# Shaping a helical minibinder for a TfoX N-terminal domain

The starting design is an 85-residue helical minibinder that rests mainly on its first and fourth helices against the target, a TfoX N-terminal domain-containing protein. All structures and effects on binding described here are computed, not measured in a laboratory.

Target sequence: MPYDRALADRIRALLDDQPDLTEKAMFGGLAFLVGGAMAVAAGSQGDVMVRVDPAESDGLVADGGAHRMVMRGREMDGWLRVPAAHLDDAALERWVRRGVARASSLRST

Starting binder: SLEAEMENLVIALMFAIMYGNPSAIEKLLVKLISVAKKQVKEKPSKEFKSRLKTLQSMRKDFMKGKVDEEFMKKFFKIMKDVLGL

Predicted structure:
Amino acid sequence: MPYDRALADRIRALLDDQPDLTEKAMFGGLAFLVGGAMAVAAGSQGDVMVRVDPAESDGLVADGGAHRMVMRGREMDGWLRVPAAHLDDAALERWVRRGVARASSLRST
Amino acid sequence: SLEAEMENLVIALMFAIMYGNPSAIEKLLVKLISVAKKQVKEKPSKEFKSRLKTLQSMRKDFMKGKVDEEFMKKFFKIMKDVLGL
């Protein structure tokens, strides 16, 4: 499976009443979109990829439990990866809500 | 909307590049070019025309040398344009 099915089910349950939620299989994960904007994705190793405000990346990484996604040696502000070891139920909910909040803010303008 | 579609395709291309799937990269470039053409048709701005030219150039680069340095320079330009990065 290109993503952790149990993790995807947990995210889906957290978002069962979220308006305008859609899912899209992607390379390396299953993406959850709010109003057409990607909010969060379930990875293949139990990890979560989270869309955040780029200005918040430094603070969120410094808090621990997440690191920036990297493409061809370049760290990507606004895109964080949270390893499975840091994803108890409370942490998963907080990260999912943050990704949804960012995606929703992109739709409100 | 066309800009939301553009954003999602750029994000998908970012992931396809990170996971090294050449077939997915080509398919996504075709889709990106198609959406960019629709944007230019709907609003022929300098910004949308430049975006389209860059994407077309990226596809030419990809067909010659896959994901090389020139391709990546153009893709970072696209990410800055579309995602604000």

On the binder's helix 1, I11, M14, F15 and M18 meet a nonpolar target surface made of M26, M38, M49, M69, M71, M76 and W79. Binder E7 forms salt bridges with target R51 and R107, while Y19 lies against target F27 and G28. Helix 4 and nearby binder V67 meet the target loop carrying M71, R72 and R74. Each design adds mutations to the best binder so far, called the working design.

## 1. I11M and F15M

Is the I11M/F15M variant predicted to outperform the starting design at binding? No, it falls far short. Binder I11 originally meets target M26 and W79, and F15 sits among four target methionines. The variant has no reliable placement, perhaps because flexible methionines fill this surface less well than a branched chain and a rigid ring.

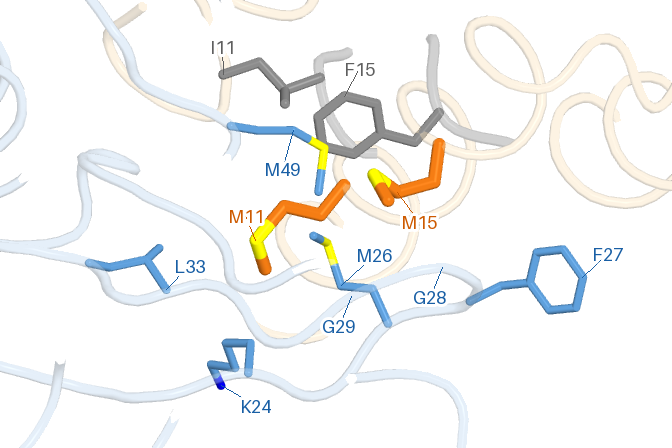
I11M and F15M near target M26, F27, L33 and M49, with old side chains in gray, new ones in orange and target residues in blue. Here and below, any dashes link polar atoms that lie close in one sampled model; some don't hold up in repeat predictions, and the text doesn't count them.

## 2. K31Q

Does K31Q make the binder less effective in the predictions? No, it is about equally effective. On helix 2, neither lysine nor glutamine keeps in contact with the target, which probably explains why the charge matters little. K31 stays.

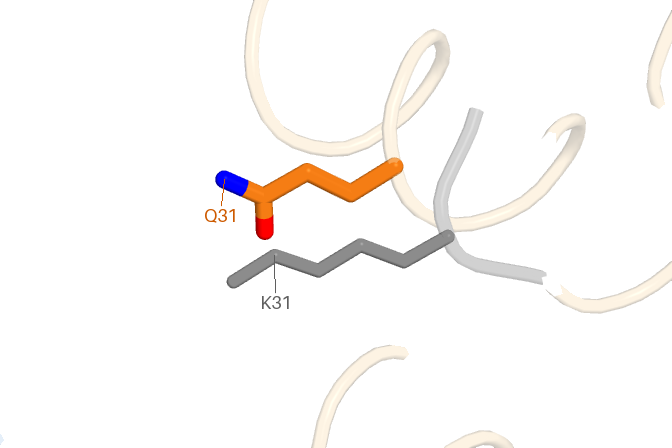
K31Q, with no target residue near enough to be drawn.

## 3. A4I and L83S

Are A4I and L83S neutral as far as predicted binding goes? Yes, roughly neutral, and neither is kept. On helix 1, A4 grazes target R107, whereas isoleucine rests on target G36. On helix 4, both leucine and serine only brush target R51. Elsewhere, binder F15 gains target A41 and binder M79 loses target M71, so small changes may cancel.

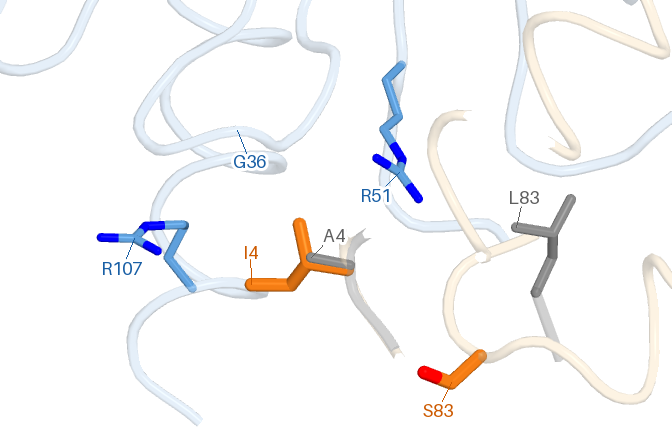
A4I and L83S with target G36, R51 and R107.

## 4. F15Y and A16L

Does the F15Y/A16L variant beat the working design in computed binding? No, it does much worse. F15 starts among the target's methionines and A16 against target F27, but the variant finds no convincing position. Burying a tyrosine hydroxyl may be costly, or leucine may crowd the target's ring.

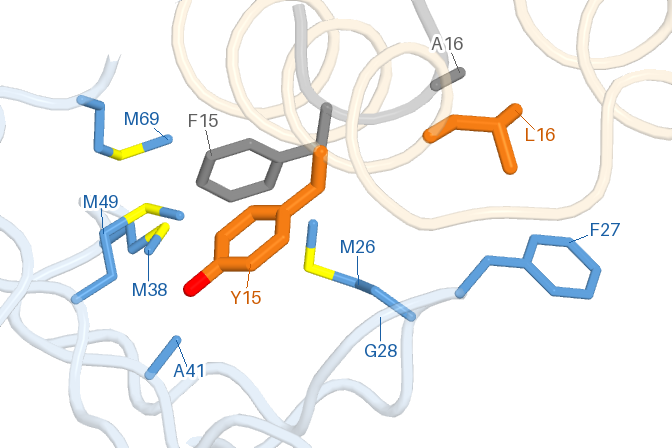
F15Y and A16L beside target M26, F27, M38, M49 and M69.

## 5. E7W and V67W

Do E7W and V67W weaken predicted binding? Yes, severely. Tryptophan removes the charge that pairs E7 with target R51 and R107. It also adds bulk at loop residue V67, which leans on target R72 and makes a backbone hydrogen bond with it. No dependable complex emerges, and either mutation could be responsible.

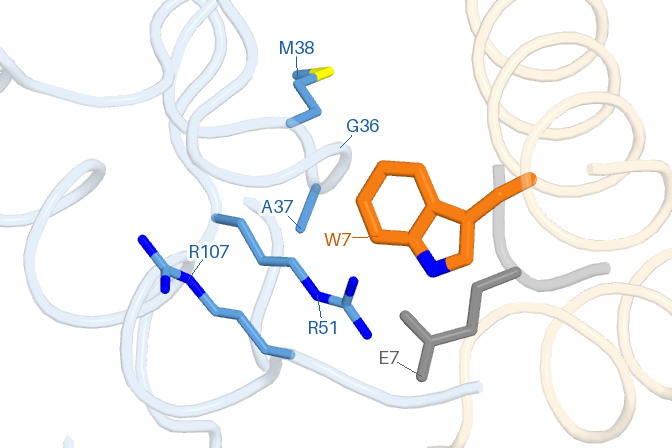
E7W near target G36, M38, R51 and R107.

## 6. M14L and F15W

Is M14L with F15W a neutral change for modelled binding? No, it is highly detrimental. Binder M14 normally lies against target M71, M76 and W79, next to the site of F15. The variant's placement is uncertain. Leucine may lack methionine's reach, or tryptophan may be too large for the space phenylalanine fills.

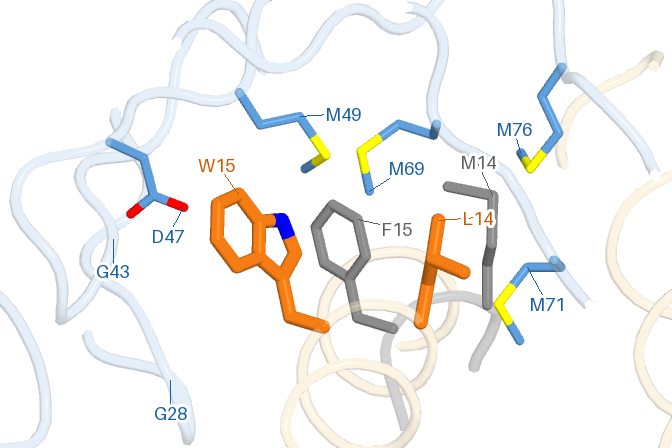
M14L and F15W with target M49, M69, M71 and M76.

## 7. M14L and V67W

Is the M14L/V67W variant expected to bind better than the working design? No, far worse. The mutations alter the binder's contacts with target M71, M76, W79 and R72, and no trustworthy arrangement replaces them. Both have now appeared in two badly performing pairs, but neither is tested alone, so the blame remains unassigned.

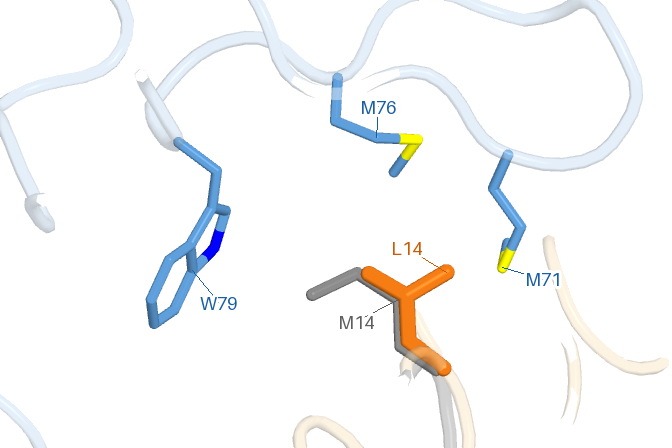
M14L near target M71, M76 and W79, with the variant overlaid on the earlier design's pose.

## 8. L83Q

Does L83Q reduce the binder's predicted effectiveness? No, it stays much the same. A glancing contact with target R51 gives way to one with target D77, and binder M79 loses target M71. As in design 3, this position seems peripheral enough to accept a polar side chain. The starting sequence remains the working design.

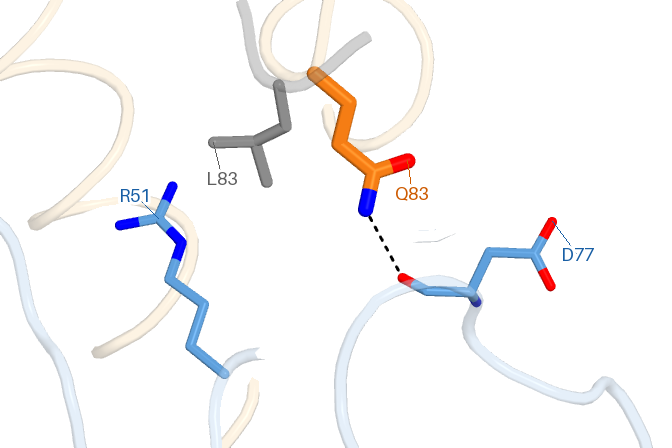
L83Q beside target R51 and D77.

## 9. N21K

Is N21K neutral for predicted binding? No, it is beneficial, and it enters the working design. In the loop after helix 1, asparagine rests on target F27, whereas lysine makes no lasting target contact. The contacts do not explain the gain.

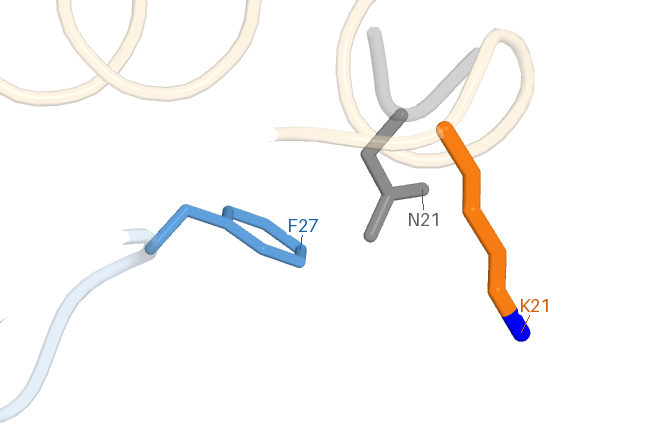
N21K near target F27.

## 10. E7V and M14E

Does the E7V/M14E variant outperform the working design in modelled binding? No, it underperforms. Valine gives up the salt bridge with target R51, and the binder sits differently. E14 now pairs with that arginine and touches target M38 and W79, abandoning target M71 and M76. Moving the negative charge may draw helix 1 away from its nonpolar fit.

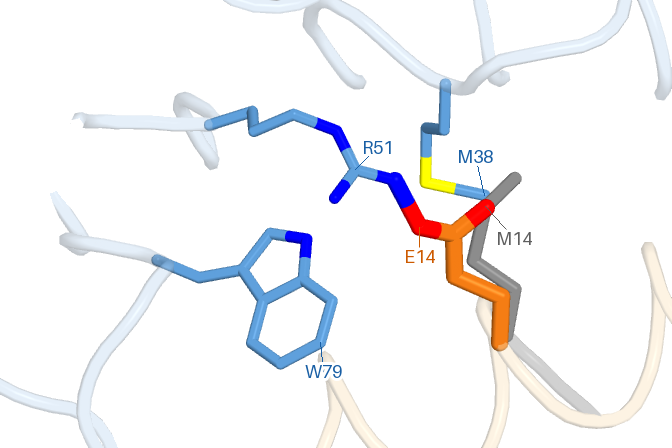
M14E with target M38, R51 and W79, with the old binder overlaid on the new pose.

## 11. E7F and M18I

Are E7F and M18I predicted to make the binder less effective? Yes, less effective. F7 lies on target G36 and A37 instead of pairing with target R51. The shorter I18 keeps target M71 but loses target M69, and binder N8 loses its hydrogen bond to target G36. New contacts from binder K21 and L83 apparently do not compensate.

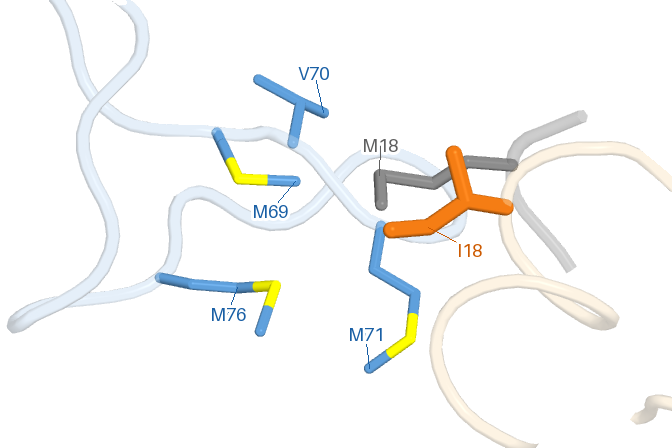
M18I beside target M69, V70, M71 and M76.

## 12. N8L and F76M

Do N8L and F76M leave computed binding unchanged? No, they improve it, and both are carried forward. On helix 1, leucine trades a hydrogen bond to the backbone of target G36 for contact with target K24, whose long side chain offers nonpolar surface. On helix 4, F76 lay against target M71 and R74, while methionine only skims target M71.

Target R74 gains a salt bridge with binder E69 and contact with binder M72, although I11 loses target W79 and F15 loses target M69. The benefit may come from this wider adjustment.

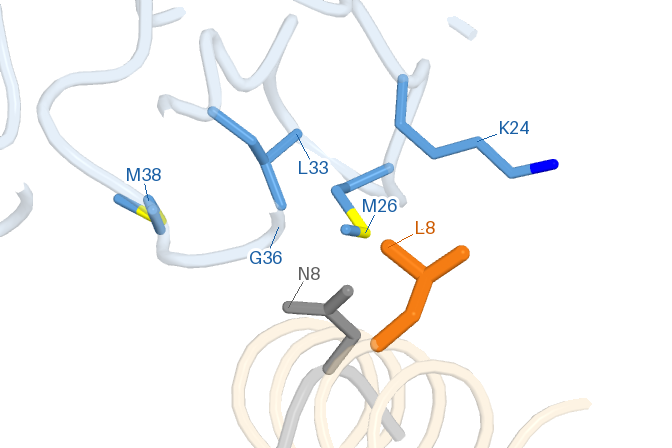
N8L near target K24, M26, L33, G36 and M38.

## 13. M14F and M72Y

Does the M14F/M72Y variant surpass the working design in predicted binding? No, it does worse. F14 keeps methionine's partners and adds target M69. On helix 4, Y72 hydrogen bonds to target R72 but gives up target M71 and R74. Despite some gains elsewhere, binder F15 loses target M38 and A41, and Y19 loses a hydrogen bond to target R81. The added rings may disturb the surrounding fit.

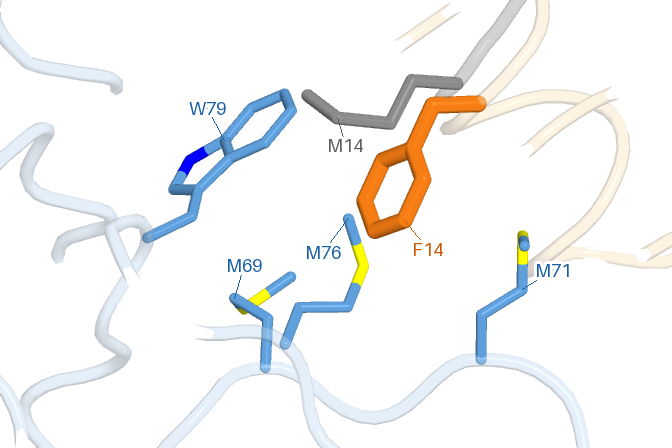
M14F among target M69, M71, M76 and W79.

## 14. M14E and A24M

Do M14E and A24M impair modelled binding? Yes, greatly. Glutamate brings a charge to the nonpolar patch of target M71, M76 and W79, while methionine enlarges a helix 2 residue already touching target F27. The variant cannot be placed reliably. Together with design 10, this suggests that an acid suits binder position 14 poorly.

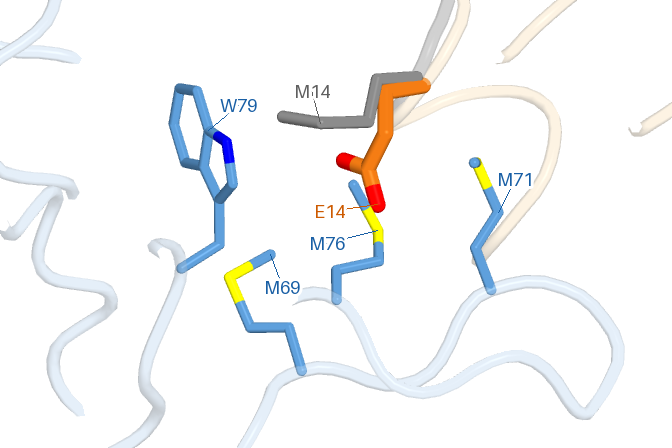
M14E near target M69, M71, M76 and W79, with the variant superimposed on the earlier design's pose.

## 15. E7D and M79Y

Is E7D with M79Y expected to be neutral for binding? No, it is beneficial, and both join the working design. By this stage E7 only grazes target G36, and the shorter aspartate restores the salt bridge with target R51. On helix 4, tyrosine keeps methionine's contact with target M76 and adds a hydrogen bond to the backbone of target D77. Either polar link could help. Helix 1 also gains contacts with target L33, M69 and W79, while binder I11 and F15 lose target M26.

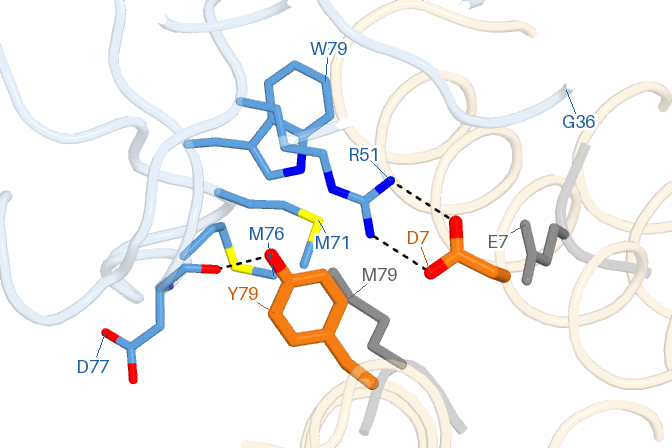
E7D and M79Y with target R51, M76, D77 and W79.

## 16. A12L and K73D

Is the A12L/K73D variant predicted to outperform the working design? Yes, it outperforms, and both mutations are kept. On helix 1, leucine extends alanine's contact with target M26 to target K24. On helix 4, lysine brushed the like-charged target R74, whereas aspartate forms a salt bridge with it. Binder F15 regains target M26 but loses target A41, and A16 loses target F27. Fuller packing and better charge matching may both contribute.

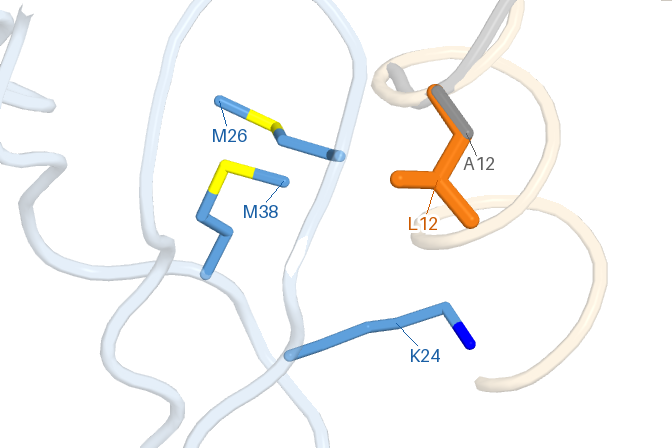
A12L beside target K24, M26 and M38.

## The resulting binder

Design 16 is the best overall, with far better predicted binding than the start. It carries E7D, N8L, A12L, N21K, K73D, F76M and M79Y.

Final binder: SLEAEMDLLVILLMFAIMYGKPSAIEKLLVKLISVAKKQVKEKPSKEFKSRLKTLQSMRKDFMKGKVDEEFMDKFMKIYKDVLGL

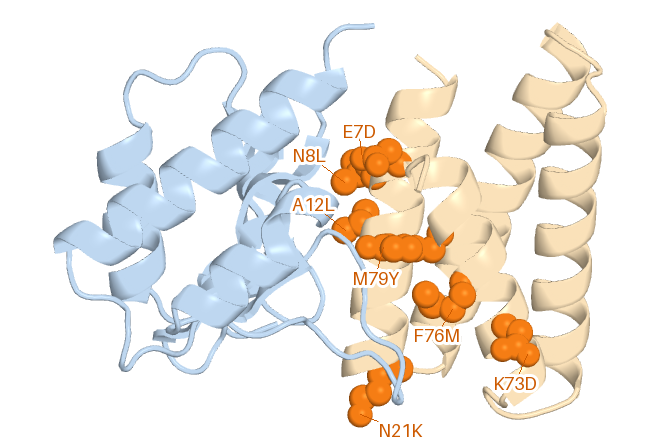
The whole final complex, with the target in pale blue, the binder in pale orange and side chains that differ from the start as orange spheres.

## What this target wants

The predictions favor a nonpolar helix 1 face against the target's methionines and W79: branched I11, flexible M14 and M18, and aromatic F15. Leucines at binder positions 8 and 12 extend that face toward target L33, K24 and M26, while binder M72 and F75 cover target M71.

Around this core, they favor acids facing the target's arginines, with binder D7 at target R51 and binder E69 and D73 at target R74. Tyrosines at binder positions 19 and 79 combine packing with hydrogen bonds to target R81 and D77, respectively. Binder K21 is favored for unclear reasons, and positions 31 and 83 tolerate the polar residues tried.

The predictions argue against replacing binder M14 or F15, putting a nonpolar residue at position 7, shortening M18, or adding bulk at positions 16, 24, 67 and 72. These warnings all come from paired mutations, so each is an inference about the individual position.